The target was a methylated-DNA-[protein]-cysteine S-methyltransferase DNA binding domain-containing protein from Microbacteriaceae, or possibly one domain of it. The binding site spanned several helices, nearby loops and a long C-terminal tail.

Target sequence: MDSEPEGAPDFVTAVLTVVESIPPGRVMAYGDVAAVLGTRAARAVGTVMARYGSDTAWWRVVRSGGAPPIGHEDRARVEYEREGTPLVETPTGYRVDVRTARWSGPHAGAWTDEPAGP

The starting binder was a 122-residue nanobody: DVQLVESGGGLVQPGGSLRLSCAASGFTLSRHDAGWFRQAPGKEREFIGAILRVGGMTFYAVSEKGRFTISRDNSKNTLYLQMNSLRPEDTAVYYCAAEEYYPYTLGQKVYWGQGTLVTVSS

Structure prediction before any mutation:
Amino acid sequence: MDSEPEGAPDFVTAVLTVVESIPPGRVMAYGDVAAVLGTRAARAVGTVMARYGSDTAWWRVVRSGGAPPIGHEDRARVEYEREGTPLVETPTGYRVDVRTARWSGPHAGAWTDEPAGP
Amino acid sequence: DVQLVESGGGLVQPGGSLRLSCAASGFTLSRHDAGWFRQAPGKEREFIGAILRVGGMTFYAVSEKGRFTISRDNSKNTLYLQMNSLRPEDTAVYYCAAEEYYPYTLGQKVYWGQGTLVTVSS
């Protein structure tokens, strides 16, 4: 699937729709959102989030490695704690534990049973 | 009780069409991502596609060739799979599924239907 050109209204809507679909307690990297939409343009996703994302679950979109959105670390932490998003403390702050919190989107990898089995 | 029940399977000739239905009970389907899978005899379960709970955006497996369309009718709490231009290799048991995520435990639960058999043969 190839998505609309960057900045087009359909692309903006598509990005925001994917972001609103990220389950509470889960996160995606900017590149993960782009991949779901059939593009490699993670920077374009970031631009959409910066301009239009303030009323969405913006904290659920993280930088590579789980770093929270730049400049919003304290605000994002409030939301992560409210949702039970797992965090890893670091000497200079924190990051999201993406090994456990990453949402793979609607594709085949997301459709497994609960990991803690019987 | 949460249930998903597929229907609409059967015998169809190559080139034919079928619409599968997946009726959900015990929960509101539109509040979950939902999707279709199939499993041919002796093969692993294969993802066909999914529909997001937000905006009704659909996604299909890379191998999908535009022959299948997923839709949802919220008033009937039902998911559909429209299959066109069917081929013998589409013969499989077709399953619908819905996902539930648990924020604090980070658990995921996938609810599966029992399946409906589609046979494509002359």

Every structure and binding outcome here was computed, and nothing was measured. Residues are numbered sequentially along each chain, without an antibody numbering scheme.

At the outset, the binder's second hypervariable loop, CDR2, lay along the target helix bearing A14, T17 and S21. CDR3 reached from the target's P23 and R26 to its tail, where target W111 rested against both framework and loop residues. A script chose the mutations, making each variant from the best design so far, the parent sequence.

The first mutation, A34->M in CDR1, rendered the binder stickier toward the target in the prediction. Like the alanine before it, methionine only grazed target W111, and binder D33 and A50 stopped packing against that tryptophan. The contacts did not explain the gain, but M34 was carried forward.

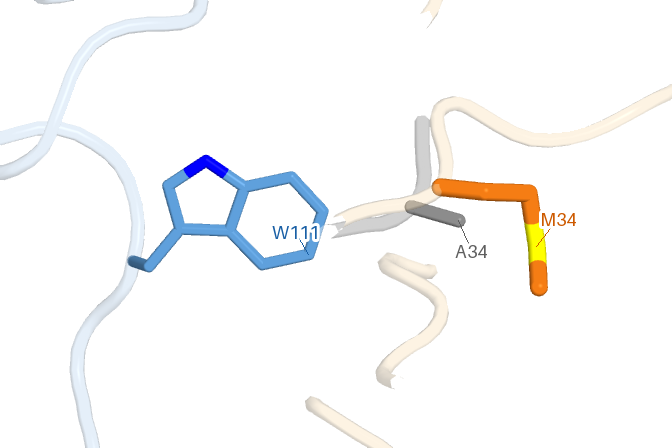
A34->M near target W111, with the old side chain gray, the new one orange and the target blue. In every panel, a dashed line is a polar contact in that particular model; the text follows the consensus of the predictions, so the two can differ.

I'd call the next pair, R53->N in CDR2 and Y104->H in CDR3, a heavy loser for predicted binding. Binder R53 had lain against target S21 and hydrogen-bonded to its backbone, while binder Y104 had bonded to the backbone of target R82 and covered E83 and G84. The variant could not be placed reliably and was dropped. Either shorter side chain might have fallen short of its partner.

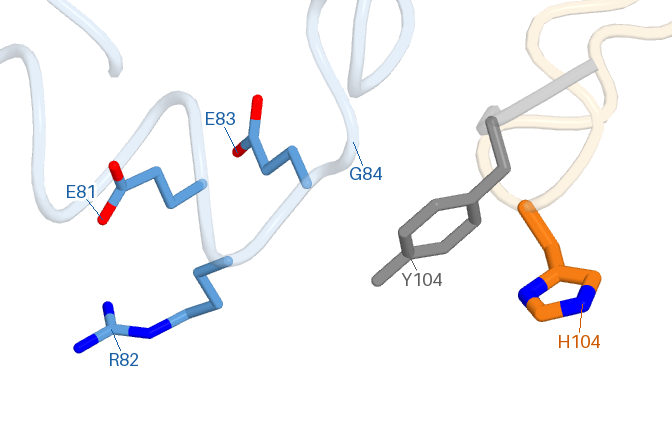
Y104->H beside target R82, E83 and G84.

If F59->V was applied in CDR2, binding was predicted to go down sharply. The phenylalanine had rested on target V36 and P106, bridging a helix and the tail, and with valine no dependable complex emerged. Valine is hydrophobic too, but was probably too small to span that gap, so F59 stayed.

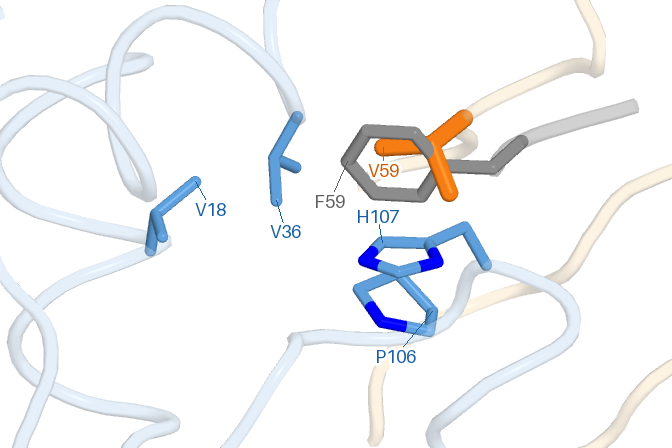
F59->V with target V18, V36, P106 and H107.

The computed effect of L52->Q in CDR2 with Q108->Y in CDR3 was severely detrimental. Binder L52 had contacted target S21 and P106, and binder Q108 had hydrogen-bonded to the backbone of target A110. No convincing bound arrangement remained, and both mutations were discarded. A polar amide against proline or a bulky ring against the tail could each have been responsible.

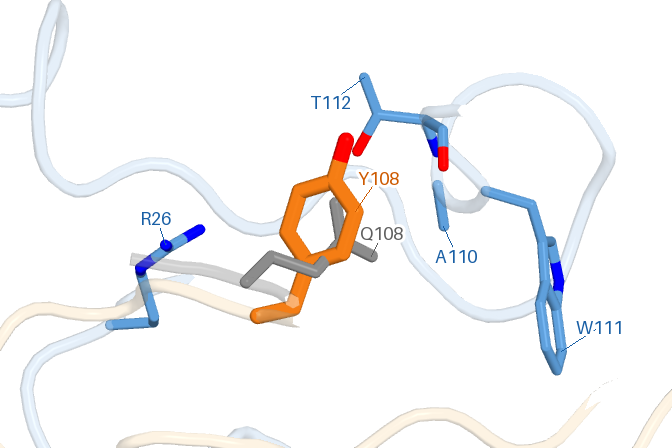
Q108->Y, laid onto the parent's pose, near target R26, A110, W111 and T112.

Following Y101->M in CDR3, the binder was expected to bind far more weakly. The tyrosine had nestled against target P23, R26 and W103 and hydrogen-bonded to W103, whereas the methionine variant had no trustworthy placement. A flexible sulfur-containing chain offers neither a flat ring nor a hydroxyl, which likely made it a poor substitute.

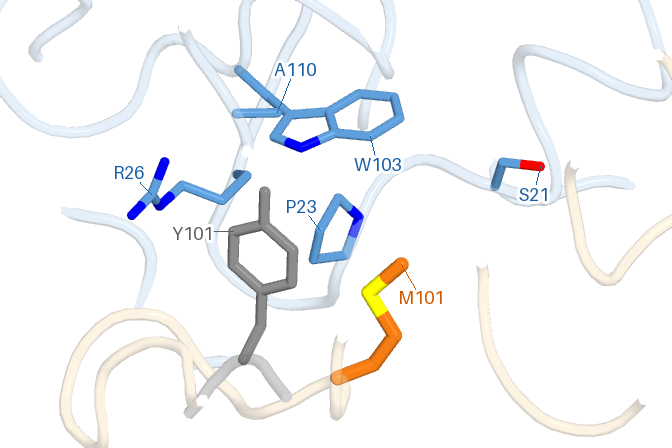
Y101->M among target P23, R26 and W103.

Together, T58->I and Y101->I made the modelled binder much less sticky. Binder T58, in CDR2, had had no lasting contact with the target, and this variant's position was again uncertain. Losing the tyrosine's hold on target P23 and W103 was the likelier cause, given the methionine result, although I58 could have contributed. The parent sequence stood.

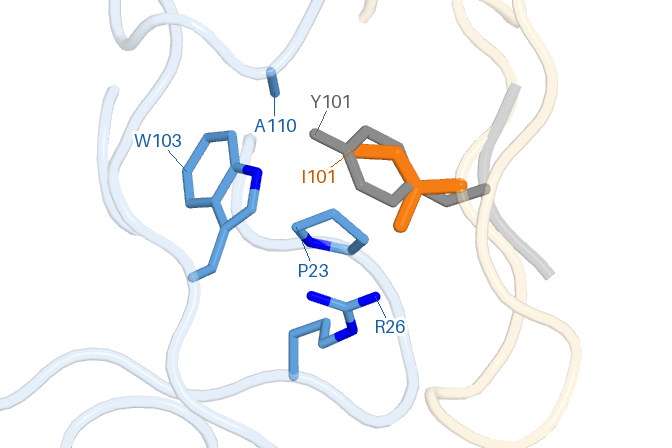
Y101->I with target P23, R26, W103 and A110.

I'd count E99->K in CDR3 as a winner for predicted binding. Lysine kept the glutamate's packing against target W111 and added a hydrogen bond to the backbone of A110. Its amine can donate to a backbone carbonyl, as a carboxylate cannot, and its positive charge may also have suited the acidic tail.

Elsewhere, binder T105 gained contacts with target A116 and G117, and binder Q108 bonded to the backbone of target T112. In exchange, binder Y101 stopped packing against target R26, binder Y104 lost its bond to target R82, and binder L106 left target T100. The grip seemed to have shifted toward the tail. K99 joined the parent sequence.

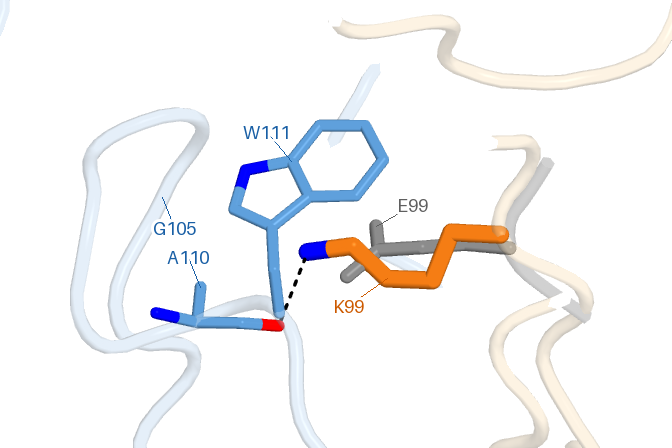
E99->K beside target G105, A110 and W111.

When Y104->H and K109->R were applied in CDR3, computed binding stayed about flat. Histidine gave up the tyrosine's contact with target E83, and arginine merely brushed target D113, where lysine had formed a salt bridge. Neither interaction appeared essential, and the parent sequence was retained.

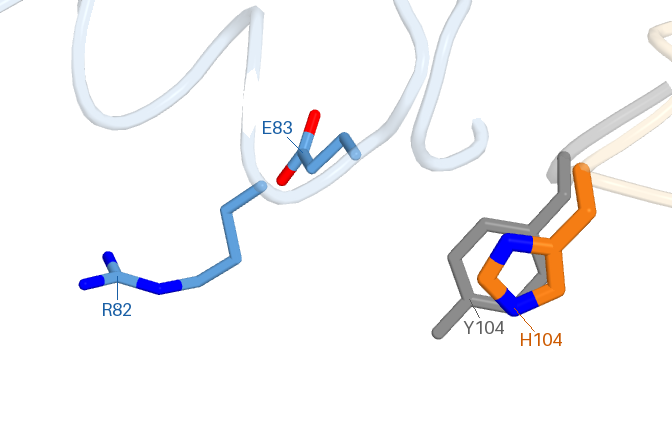
Y104->H near target R82 and E83.

The effect of pairing Y104->H with G107->L was predicted to be detrimental. This time histidine kept the contact with target E83. Binder G107 had lightly touched target R26 and E114 through A116; leucine pressed against P115, while binder T105 came away from target A116. Since H104 had just been tolerated, the leucine was the likelier culprit, perhaps crowding a spot where CDR3 ran close to the tail. Neither mutation was kept.

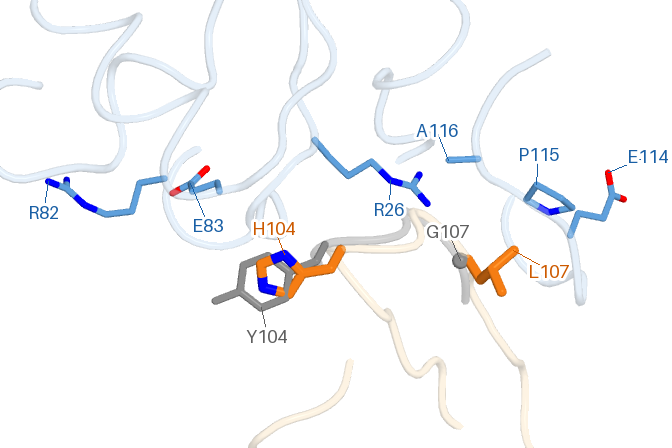
G107->L and Y104->H with target R26, E83, P115 and A116.

After L106->G in CDR3, the modelled binder held the target about as strongly as before. Leucine had covered target G25, R26 and P86 and made a backbone hydrogen bond to R26. Glycine only skimmed R26 and the tail, and binder P103 lost contact with target P24. The contacts did not explain why so much loss cost so little. L106 remained in the parent sequence.

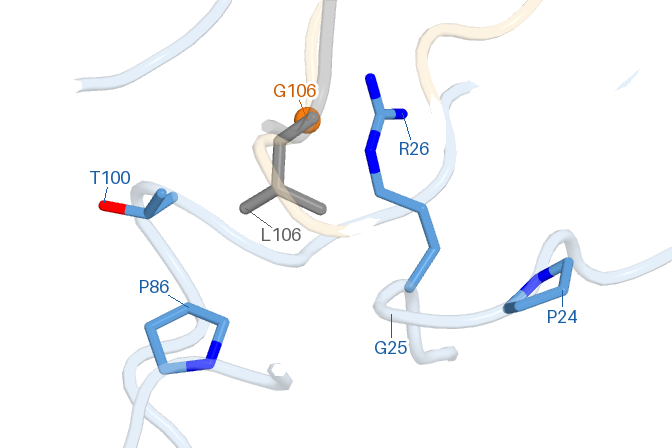
L106->G near target G25, R26, P86 and T100.

On its own, K109->R left the binder's predicted stickiness essentially unchanged. The salt bridge to target D113 again dwindled to a glancing touch. Salt bridges exposed to water often contribute little, because the separated charges are already well solvated, and that may have applied here. The mutation was set aside.

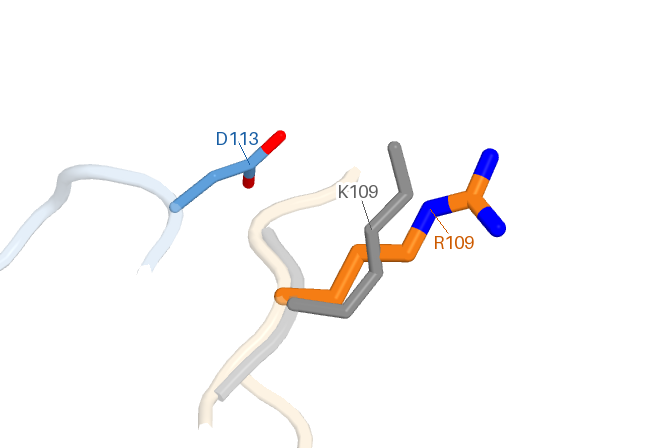
K109->R beside target D113.

I'd call M57->N in CDR2 a major loser for computed binding. Methionine had stretched across target A14, T17 and L37, whereas asparagine reached only T17. This largely nonpolar patch apparently suited a long, greasy side chain better than a short amide, which is costly to strip of water. M57 was retained.

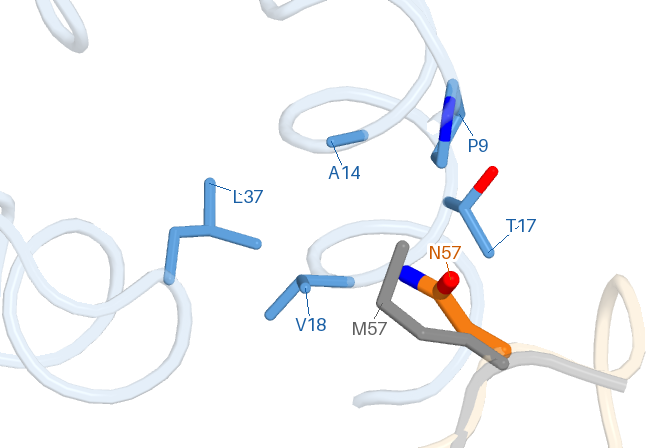
M57->N among target A14, T17, V18 and L37.

With G55->N in CDR2 and K109->R applied together, binding was predicted to go up. Glycine had scarcely reached target T17, but asparagine packed against it and formed a hydrogen bond, a natural pairing of an amide with threonine. Binder R109 again only grazed target D113, and binder L106 regained target T100. Because K109->R alone had been neutral in the same parent sequence, N55 probably supplied the gain. Both were carried forward.

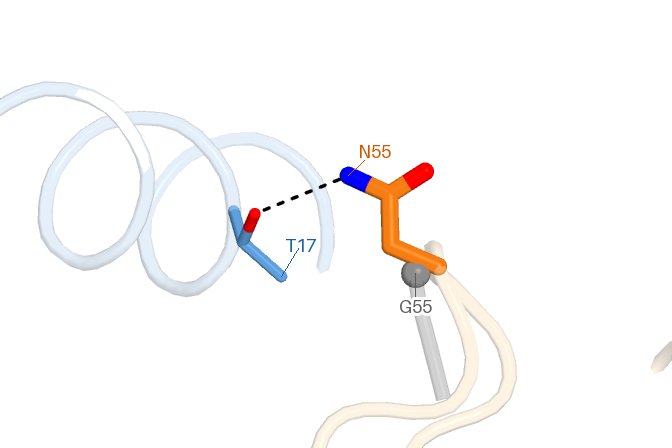
G55->N next to target T17.

The modelled effect of R53->K was strongly detrimental. Arginine had leaned on target S21 and hydrogen-bonded to its backbone, while lysine found no steady partner. As both are positive, the position seemed to depend on the reach and shape of arginine's flat guanidinium group. R53 stayed.

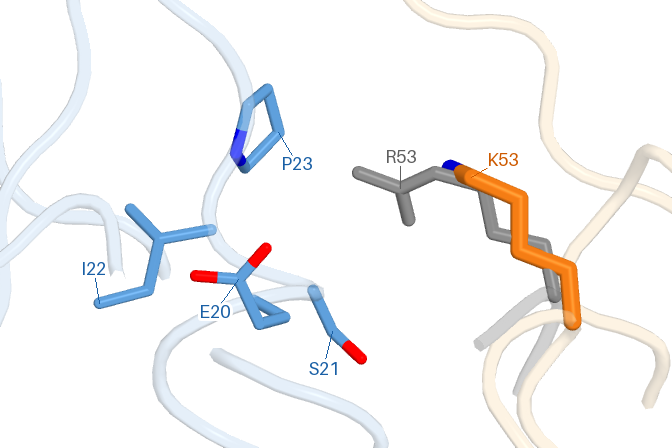
R53->K near target E20, S21, I22 and P23.

Following R53->W and L106->G, the binder was expected to bind more weakly. Tryptophan settled on target P24 instead of bonding to S21, and glycine traded the leucine's contacts around target R26 for faint ones. Binder D33, F47 and L52 picked up target W111, H107 and S21, respectively, but binder V54 left target T17 and E20, and binder N55 lost its hydrogen bond.

L106->G had been neutral in an earlier parent sequence, so the tryptophan had plausibly loosened CDR2 from the helix, though it was not tested alone. The pair was dropped.

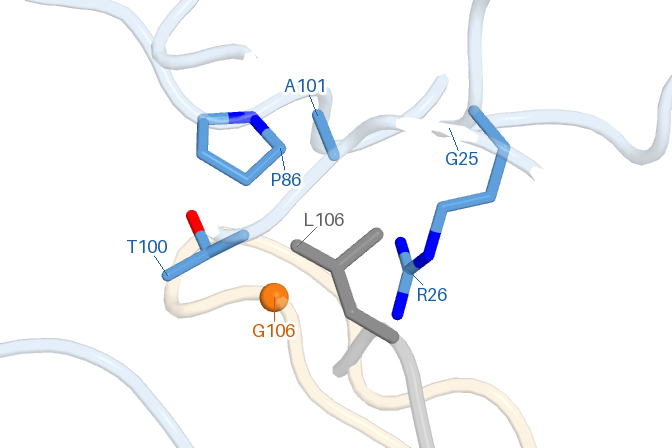
L106->G with target G25, R26, P86, T100 and A101.

Combining A50->W and R53->I in CDR2 rendered the binder far less sticky in the prediction. Alanine had sat just within reach of target P106 and W111, and the variant yielded no reliable complex. Tryptophan may have overfilled that space, while an isoleucine side chain could not replace arginine's hydrogen bond to target S21. The two effects could not be separated, and neither mutation was kept.

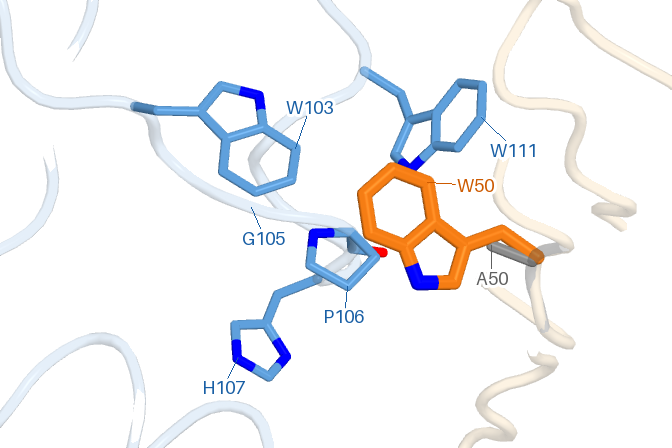
A50->W, laid onto the parent's pose, near target W103, P106 and W111.

I'd rate R31->T in CDR1 as neutral for predicted binding. Neither side chain made a sustained contact with the target, which fitted the lack of response to a change in both size and charge. The parent sequence was left alone.

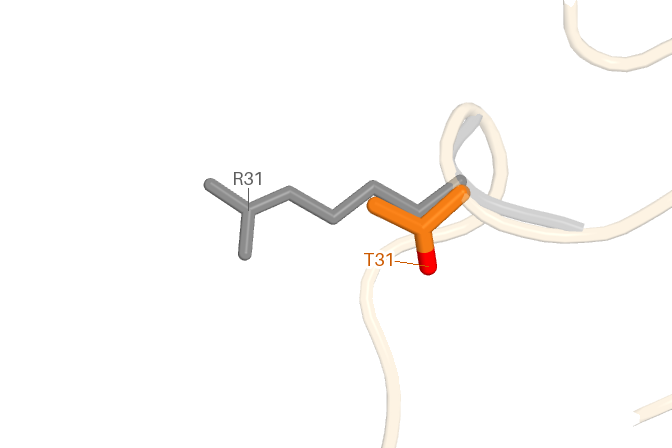
R31->T, with no target residue close enough to be drawn.

If Y101->D was introduced, computed binding fell steeply. Aspartate kept none of the tyrosine's contacts with target P23 and W103. The losses spread as well: binder V54 left target S21, binder K99 lost a hydrogen bond to the backbone of target G105, and binder T105 left target A116. Taken with the methionine and isoleucine variants, this suggested that the tyrosine helped seat the whole interface, and it was retained.

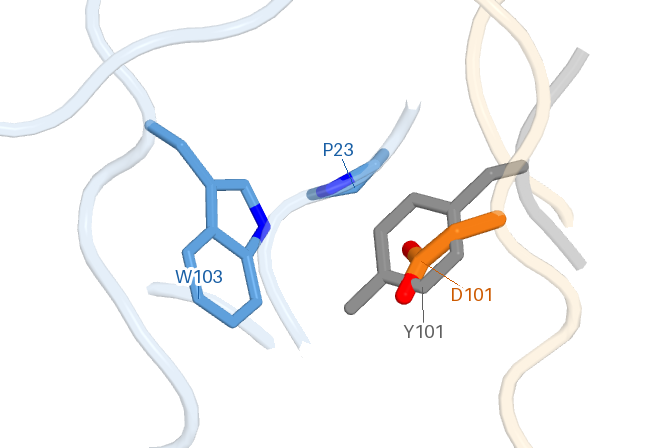
Y101->D beside target P23 and W103.

The best design overall carried A34->M, G55->N, E99->K and K109->R. It was predicted to bind far better than the starting nanobody, with moderate confidence in the modelled interface.

Final sequence: DVQLVESGGGLVQPGGSLRLSCAASGFTLSRHDMGWFRQAPGKEREFIGAILRVNGMTFYAVSEKGRFTISRDNSKNTLYLQMNSLRPEDTAVYYCAAKEYYPYTLGQRVYWGQGTLVTVSS

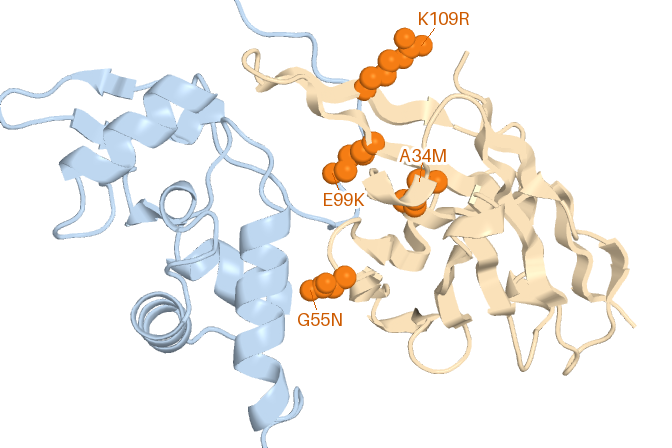
The final complex, with the target pale blue, the binder pale orange and the side chains changed from the start as orange spheres.

The predictions favored a binder that held the target's helix and tail together. Along the helix, they favored arginine at binder position 53 for the backbone of target S21, asparagine at 55 for target T17, and a long nonpolar side chain at 57 for the patch around target A14. Aromatic residues linked the two regions, with binder F59 on target V36 and P106 and binder Y101 on target P23 and W103. At the tail, lysine was preferred at binder position 99, where it bonded to the target backbone and joined binder F37, F47, A97 and V110 around target W111. Methionine at binder position 34 also helped, for no evident reason.

Binder positions 31, 104, 106 and 109 each tolerated a substitution in at least one variant. The predictions argued against replacing binder R53 or Y101, shrinking F59, or putting a short polar residue at 57. Less certainly, since those mutations came in pairs, they also disfavored a polar residue at binder position 52 and added bulk at 50, 107 or 108.